# Antibody variants against the YcgL domain protein CPS_3517

Let us begin with the surface that the antibody covered: a helix rich in lysine and glutamate, a neighboring patch of leucines, prolines and aromatic rings, and part of the C-terminal tail. It belongs to the YcgL domain-containing protein CPS_3517 from Colwellia psychrerythraea. All structures and binding effects here were computed, and experiments might tell a different story.

The target: MLCAIYKSARKAQTYLFVNKRDDFSSVPEGLMKTFGTPNLVTLINLATKDKLAMADLEKVKKNLIEKGFYLQLPPPQEDLLKEHKAAMAAEKEQGEL

The starting Fv: VH: QVQLVQSGAEVKKPGASVKVSCKASGYTFTLYDTHWVRQAPGQGLEWMGYIEDKSGEAKYHQNFKDRVTMTRDTSISTAYMELSRLRSDDTAVYYCARLTSISFVLFGFDYWGQGTTVTVSS VL: DIVMSQSPSSLSASVGDRVTITCKSSQSVYDSRAGLNLLAWYQQKPGKSPKLLIYWADARESGVPDRFSGSGSGTDFTLTISSLQPEDFATYYCQQSYRGATFGQGTKLEIK

A model of the two together, with the target as the first chain:
């Protein structure tokens, strides 16, 4: 499974994976707008990999198959996705833990 | 083919418990969170909680945390939701739905079970 | 919880009409890390489970006709159906996934 990895010029430590070099047709327009100019970093063969340094390999493969892209962001700190999970966990900690 | 198949309709008396099952097929079960959402007759959708994809840890909305238990059995790709101390206003259709994310950015609920009607009446 | 308010609550329209449904959130649902609004739209027909139409405010789910489009940002969002078909008469829900999961109360779209 070959894929192309691009770095965002606009957002630090942000990478976009697509199935074919220079083909962003499967990427939602809103995502391409916020990602900005894609700068090619490398081509990799996911079939020969056991792990990726900063991404869950199985989720990357799944999303490339199902959606045609994968987005790698830096880990959340005070990120609201993290707060979504944390809000649910906080209710558990207040009531159950 | 992605599919979530739920257990059949239930009729319960107040004070009883109900356990609804949701069997997943056509996808890697542990790569998706499984959520439970209910809908009372003529009403909107109410989120109840979920089981996290990797850890299998359940997390509940505060309205249900004292009465709901969500579990799963990954060997048969099946999730369960049990609601105890049933009341008449728990009468609803109960859905399971899957959710995944990329880098903790959530997609939408792309596949839902067919729903399980639970009727609570004396 | 982030409260999601839809308008109108119900709407009558004819086949071929262009309709818009609005959704307002009590707080911004914009994820600055991703640069995306965590807002989805669902269609539900009587006796059926909901069907995902739009995620991230404007991304159309696979298999959804291009007459459905989403727009908006922050707290204000719109679902547009550009030319109604007979199969589009249903109830529509918005849903935020920024902080927990909260659905709007629904908008019932009926045949005129």

Antibody residues carry HC or LC for heavy or light chain, unprefixed residues belong to the target, and numbering is sequential along each chain. Each mutant was built on and compared with the baseline, the best design up to that point.

Mutant 1. HC S103M replaced a CDR-H3 serine that hydrogen-bonded to the backbone of L71 and L73 and rested against L73. It scored far below the baseline. No reliable binding pose emerged, perhaps because methionine could not fit so close to the target's backbone.

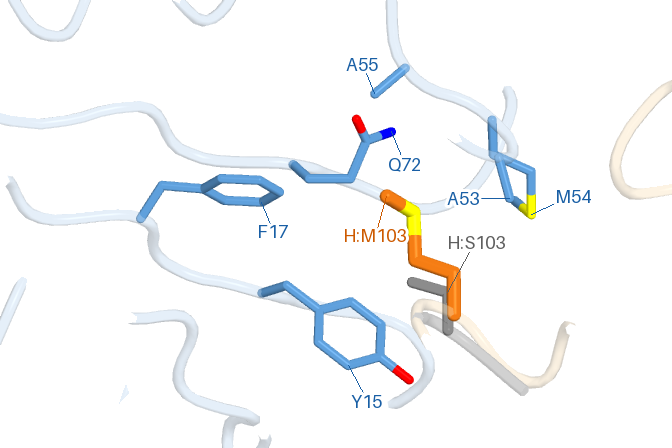
HC S103M near Y15, M54 and Q72, with the old binder laid onto the new pose, the old side chain gray, the new orange and target residues blue. The close-ups each come from a single predicted structure, whose polar contacts are dashed; the text follows the consensus of the predictions, so the two can differ.

Mutant 2. HC E57D/LC A34F changed a CDR-H2 glutamate with no lasting contact and a CDR-L1 alanine that grazed K11, T34 and L73. The calculation strongly disfavored the pair. LC F34 lay against L71 and L73, its backbone bonding to T34, but the antibody shifted and HC I102 lost N63. The ring may have been too bulky, although it was not tested alone.

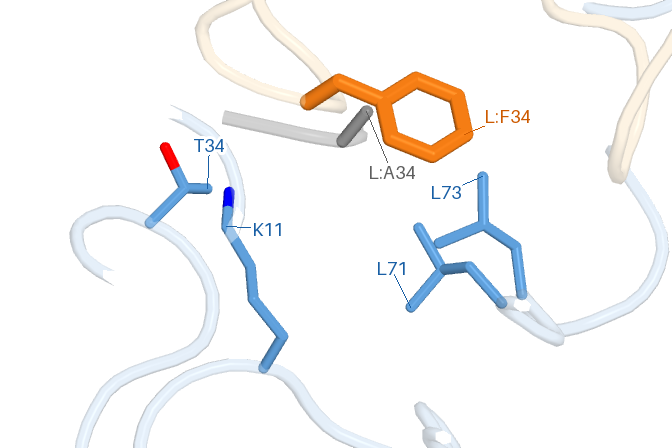
LC A34F with K11, T34, L71 and L73.

Mutant 3. LC R99Q removed the charge from a CDR-L3 residue that only brushed A87. It was predicted to be neutral and was not kept. Glutamine found no stable partner, and although the pose shifted, the arginine appeared dispensable.

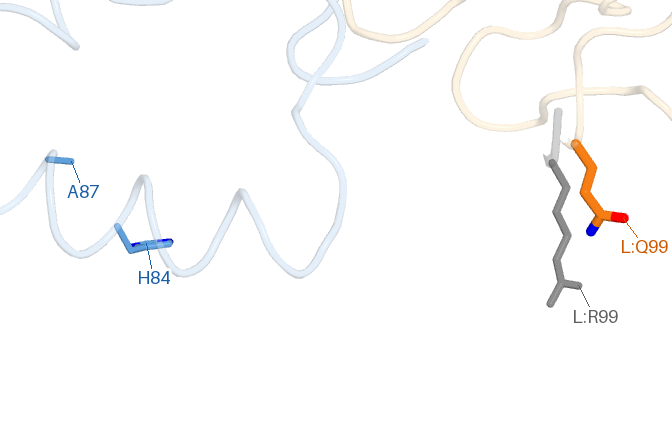
LC R99Q with H84 and A87.

Mutant 4. HC F107L/LC S97L/LC R99N altered a CDR-H3 ring lying against K67 and two CDR-L3 residues with little or no contact. This combination ranked far lower. HC L107 still touched K67 and neither LC residue engaged the target, but the pose moved and HC Y32 lost K62 and E66. That disruption may explain the drop, though we cannot blame any one mutation.

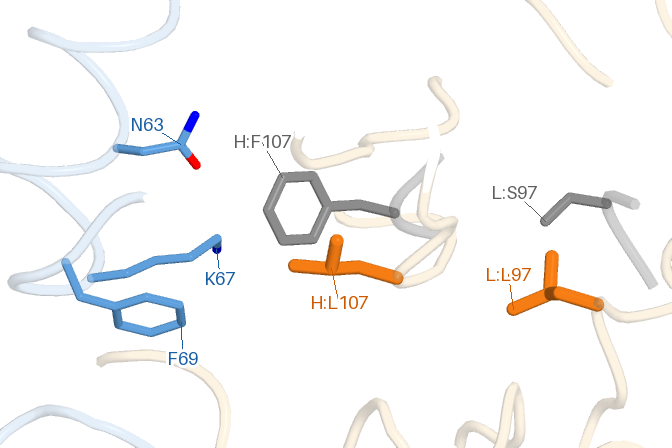
HC F107L/LC S97L with N63, K67 and F69.

Mutant 5. LC G35L added a side chain where CDR-L1 skimmed K11 and T34. It was computed to be highly unfavorable. Leucine contacted both, but the antibody moved, separating HC I102 from N63 and breaking the bond from LC R33 to the P74 backbone. The loop probably needed glycine's small size or flexibility.

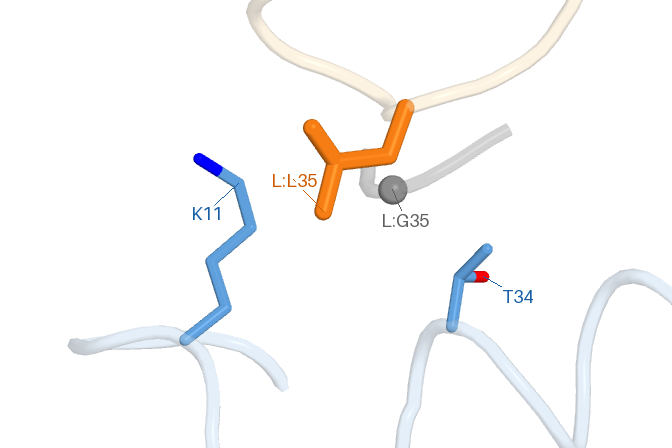
LC G35L with K11 and T34.

Mutant 6. HC L106P changed a CDR-H3 leucine that had no persistent target contact. It ranked higher and became the baseline. Proline had no such contact either, but in the shifted pose HC F107 reached F69 while HC F104 left L81. Proline restricts the backbone, so it plausibly helped by shaping the loop.

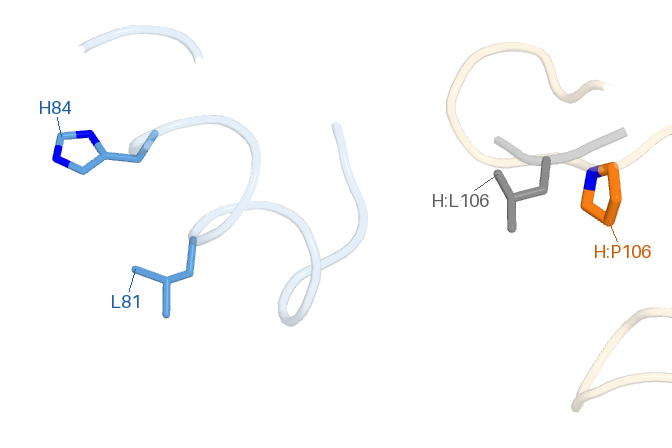
HC L106P with L81 and H84.

Mutant 7. HC Y32E replaced a CDR-H1 tyrosine that leaned on K62 and hydrogen-bonded to E66. It scored level with the baseline, which stayed. Glutamate formed salt bridges with K59 and K62, but HC D53 lost its own bridge to K59, suggesting an even trade.

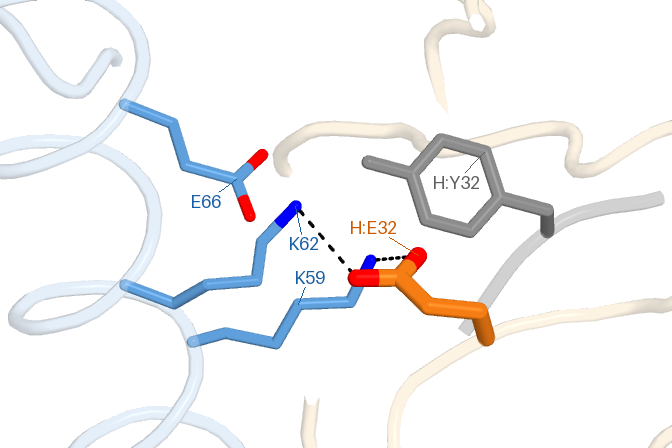
HC Y32E with K59, K62 and E66.

Mutant 8. HC F104T/LC R99N exchanged a CDR-H3 ring resting on P76 and an arginine that by now lacked a partner. The pair was predicted to be beneficial and was carried forward. Threonine still touched P76, and asparagine remained unengaged. A large ring was evidently unnecessary, but the contacts did not explain the gain.

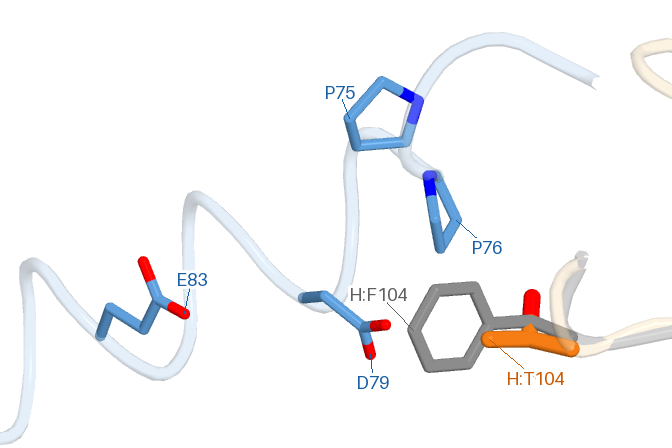
HC F104T with P75, P76, D79 and E83.

Mutant 9. HC T100Q/S103G/F107L changed three CDR-H3 residues: threonine bonded to K62, serine to the backbone of L71 and L73, and phenylalanine lay against K67 and F69. The calculation favored this mutant, making it the baseline. HC Q100 hydrogen-bonded to both K62 and E66, the backbones of HC G103 and HC S101 bonded to N63, and HC R98 formed a salt bridge with E66. HC L107 only grazed K67, which HC I102 now contacted. This polar network along the helix likely outweighed the lost bonds, with credit going to the three mutations as a set.

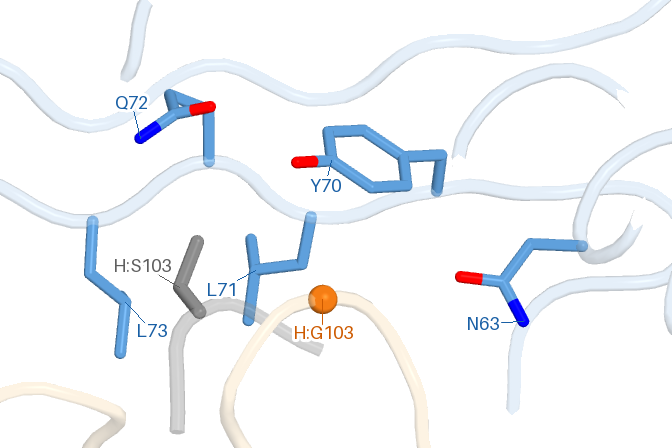
HC S103G with N63, Y70, L71 and L73.

Mutant 10. HC Y32H returned to the tyrosine contacting K62 and E66. The ranking hardly moved, and tyrosine stayed. Histidine lay against K62 and hydrogen-bonded to it, apparently making up for the missing bond to E66.

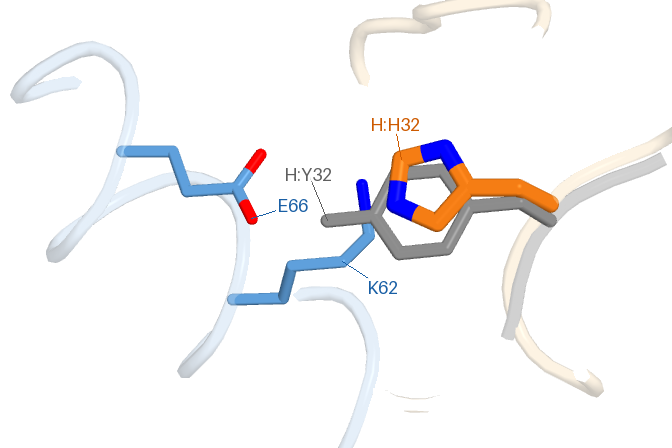
HC Y32H with K62 and E66.

Mutant 11. LC R33Y/Y98L replaced a CDR-L1 arginine touching L73 and a CDR-L3 tyrosine with no regular partner. The effect was computed to be neutral, and neither was retained. LC Y33 spread from L73 to P76 and hydrogen-bonded to K11 and the P74 backbone, while LC L98 stayed unengaged. However, LC S32 lost K11 and LC A34 lost L73, possibly cancelling the gains.

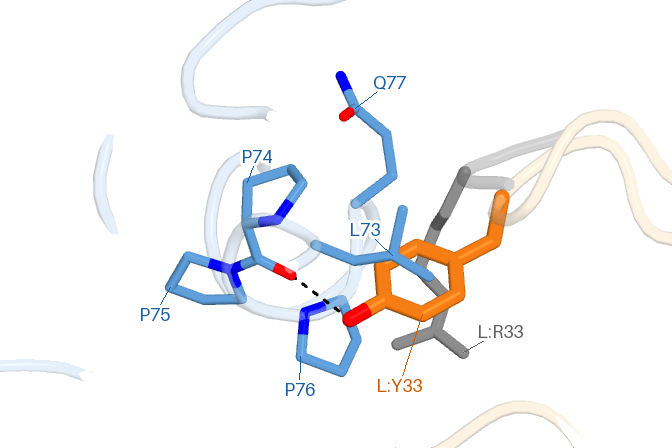
LC R33Y with L73, P74, P75 and P76.

Mutant 12. HC L107W enlarged the leucine that brushed K67. It scored slightly below the baseline. Tryptophan covered K67 and F69, but LC A34 left L73 and LC G35 lost its backbone bond to T34. Accommodating the ring may have loosened CDR-L1.

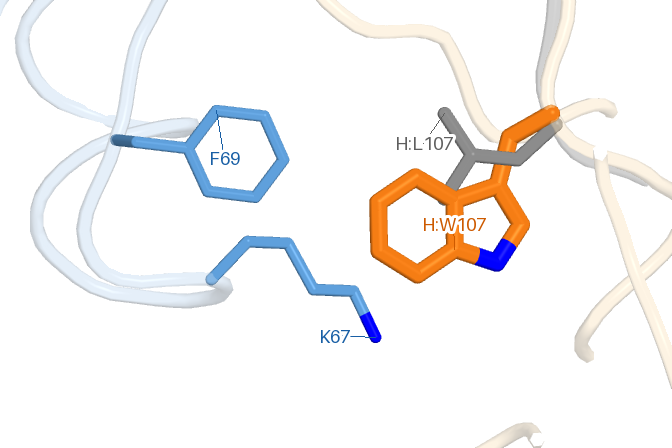
HC L107W with K67 and F69.

Mutant 13. LC A101I changed a CDR-L3 alanine lying away from the target. It ranked alongside the baseline and was set aside. Isoleucine also stayed out of reach, which probably explains the indifference, although LC R33 picked up contacts with P74 and P75.

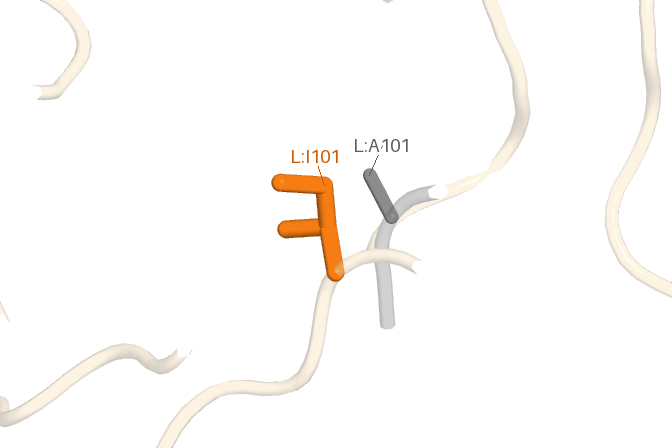
LC A101I, with no target residue near enough to draw.

Mutant 14. HC R98K/LC D58H altered the arginine paired with E66 and a CDR-L2 aspartate that scarcely reached G30. The pair was predicted to be deleterious. Neither new residue held a contact, and HC Q100 lost its bond to K62. Lysine kept the charge but perhaps lacked arginine's reach; the histidine may also have contributed.

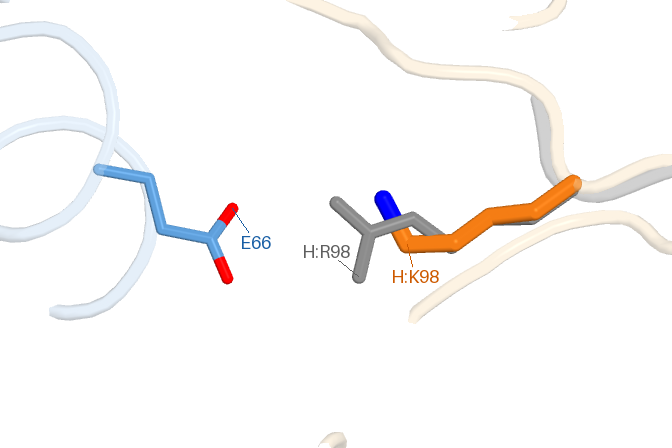
HC R98K with E66.

Mutant 15. HC Q100W/LC A59V replaced the glutamine linking K62 and E66 and a CDR-L2 alanine seated on P28. It ranked far lower. Tryptophan contacted K62, N63, E66 and K67, yet both HC Y32 and HC R98 lost E66, and valine did not hold P28. Added bulk at either site may have displaced well-matched partners.

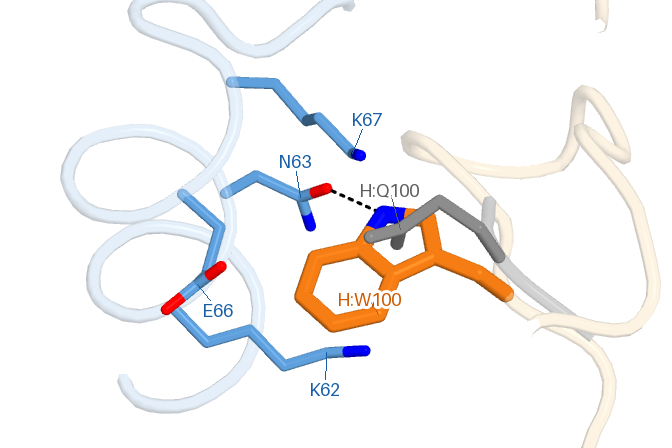
HC Q100W with K62, N63, E66 and K67.

Mutant 16. HC L107M revisited the leucine at the edge of K67. The calculation neither favored nor disfavored it, so leucine stayed. Methionine settled against K67 while HC V105 lost L73, possibly another even exchange.

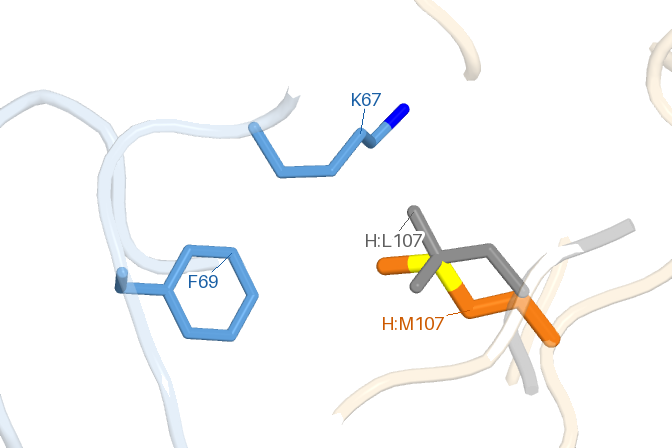
HC L107M with K67 and F69.

The best design overall was therefore mutant 9, carrying HC T100Q/S103G/F104T/L106P/F107L and LC R99N. It ranked far above the start in predicted binding, with a confidently modelled interface.

Its sequence: VH: QVQLVQSGAEVKKPGASVKVSCKASGYTFTLYDTHWVRQAPGQGLEWMGYIEDKSGEAKYHQNFKDRVTMTRDTSISTAYMELSRLRSDDTAVYYCARLQSIGTVPLGFDYWGQGTTVTVSS VL: DIVMSQSPSSLSASVGDRVTITCKSSQSVYDSRAGLNLLAWYQQKPGKSPKLLIYWADARESGVPDRFSGSGSGTDFTLTISSLQPEDFATYYCQQSYNGATFGQGTKLEIK

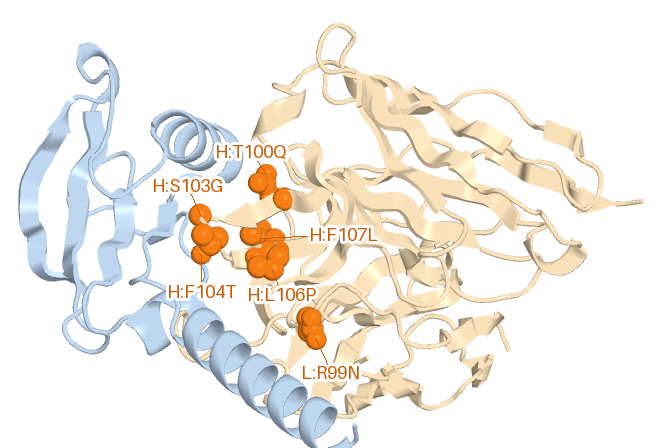
The whole final complex, with the target pale blue, the antibody pale orange and side chains differing from the start as orange spheres.

So what did this target want? The predictions favored a CDR-H3 matched to the charged helix: arginine at HC 98 for E66, glutamine at HC 100 for K62 and E66, and a very small residue at HC 103, where glycine's backbone met N63. Hydrophobic HC I102 lay against F69, Y70 and L71, and proline was preferred at HC 106. Around this core, LC W56 covered P28, L31 and F69, while HC D53, HC K54 and LC E61 offered opposite charges to K59, D56 and K67, although these four and HC I102 were never varied.

HC 32 accepted several polar side chains, and HC 107 did as well with methionine as with leucine. The predictions argued against bulk at HC 103 and LC 35 and, less certainly because the mutations came in pairs, against bulk at HC 100, LC 34 and LC 59 or loss of the HC 98 arginine. Extra local contact brought no predicted benefit when it cost the polar network along the helix.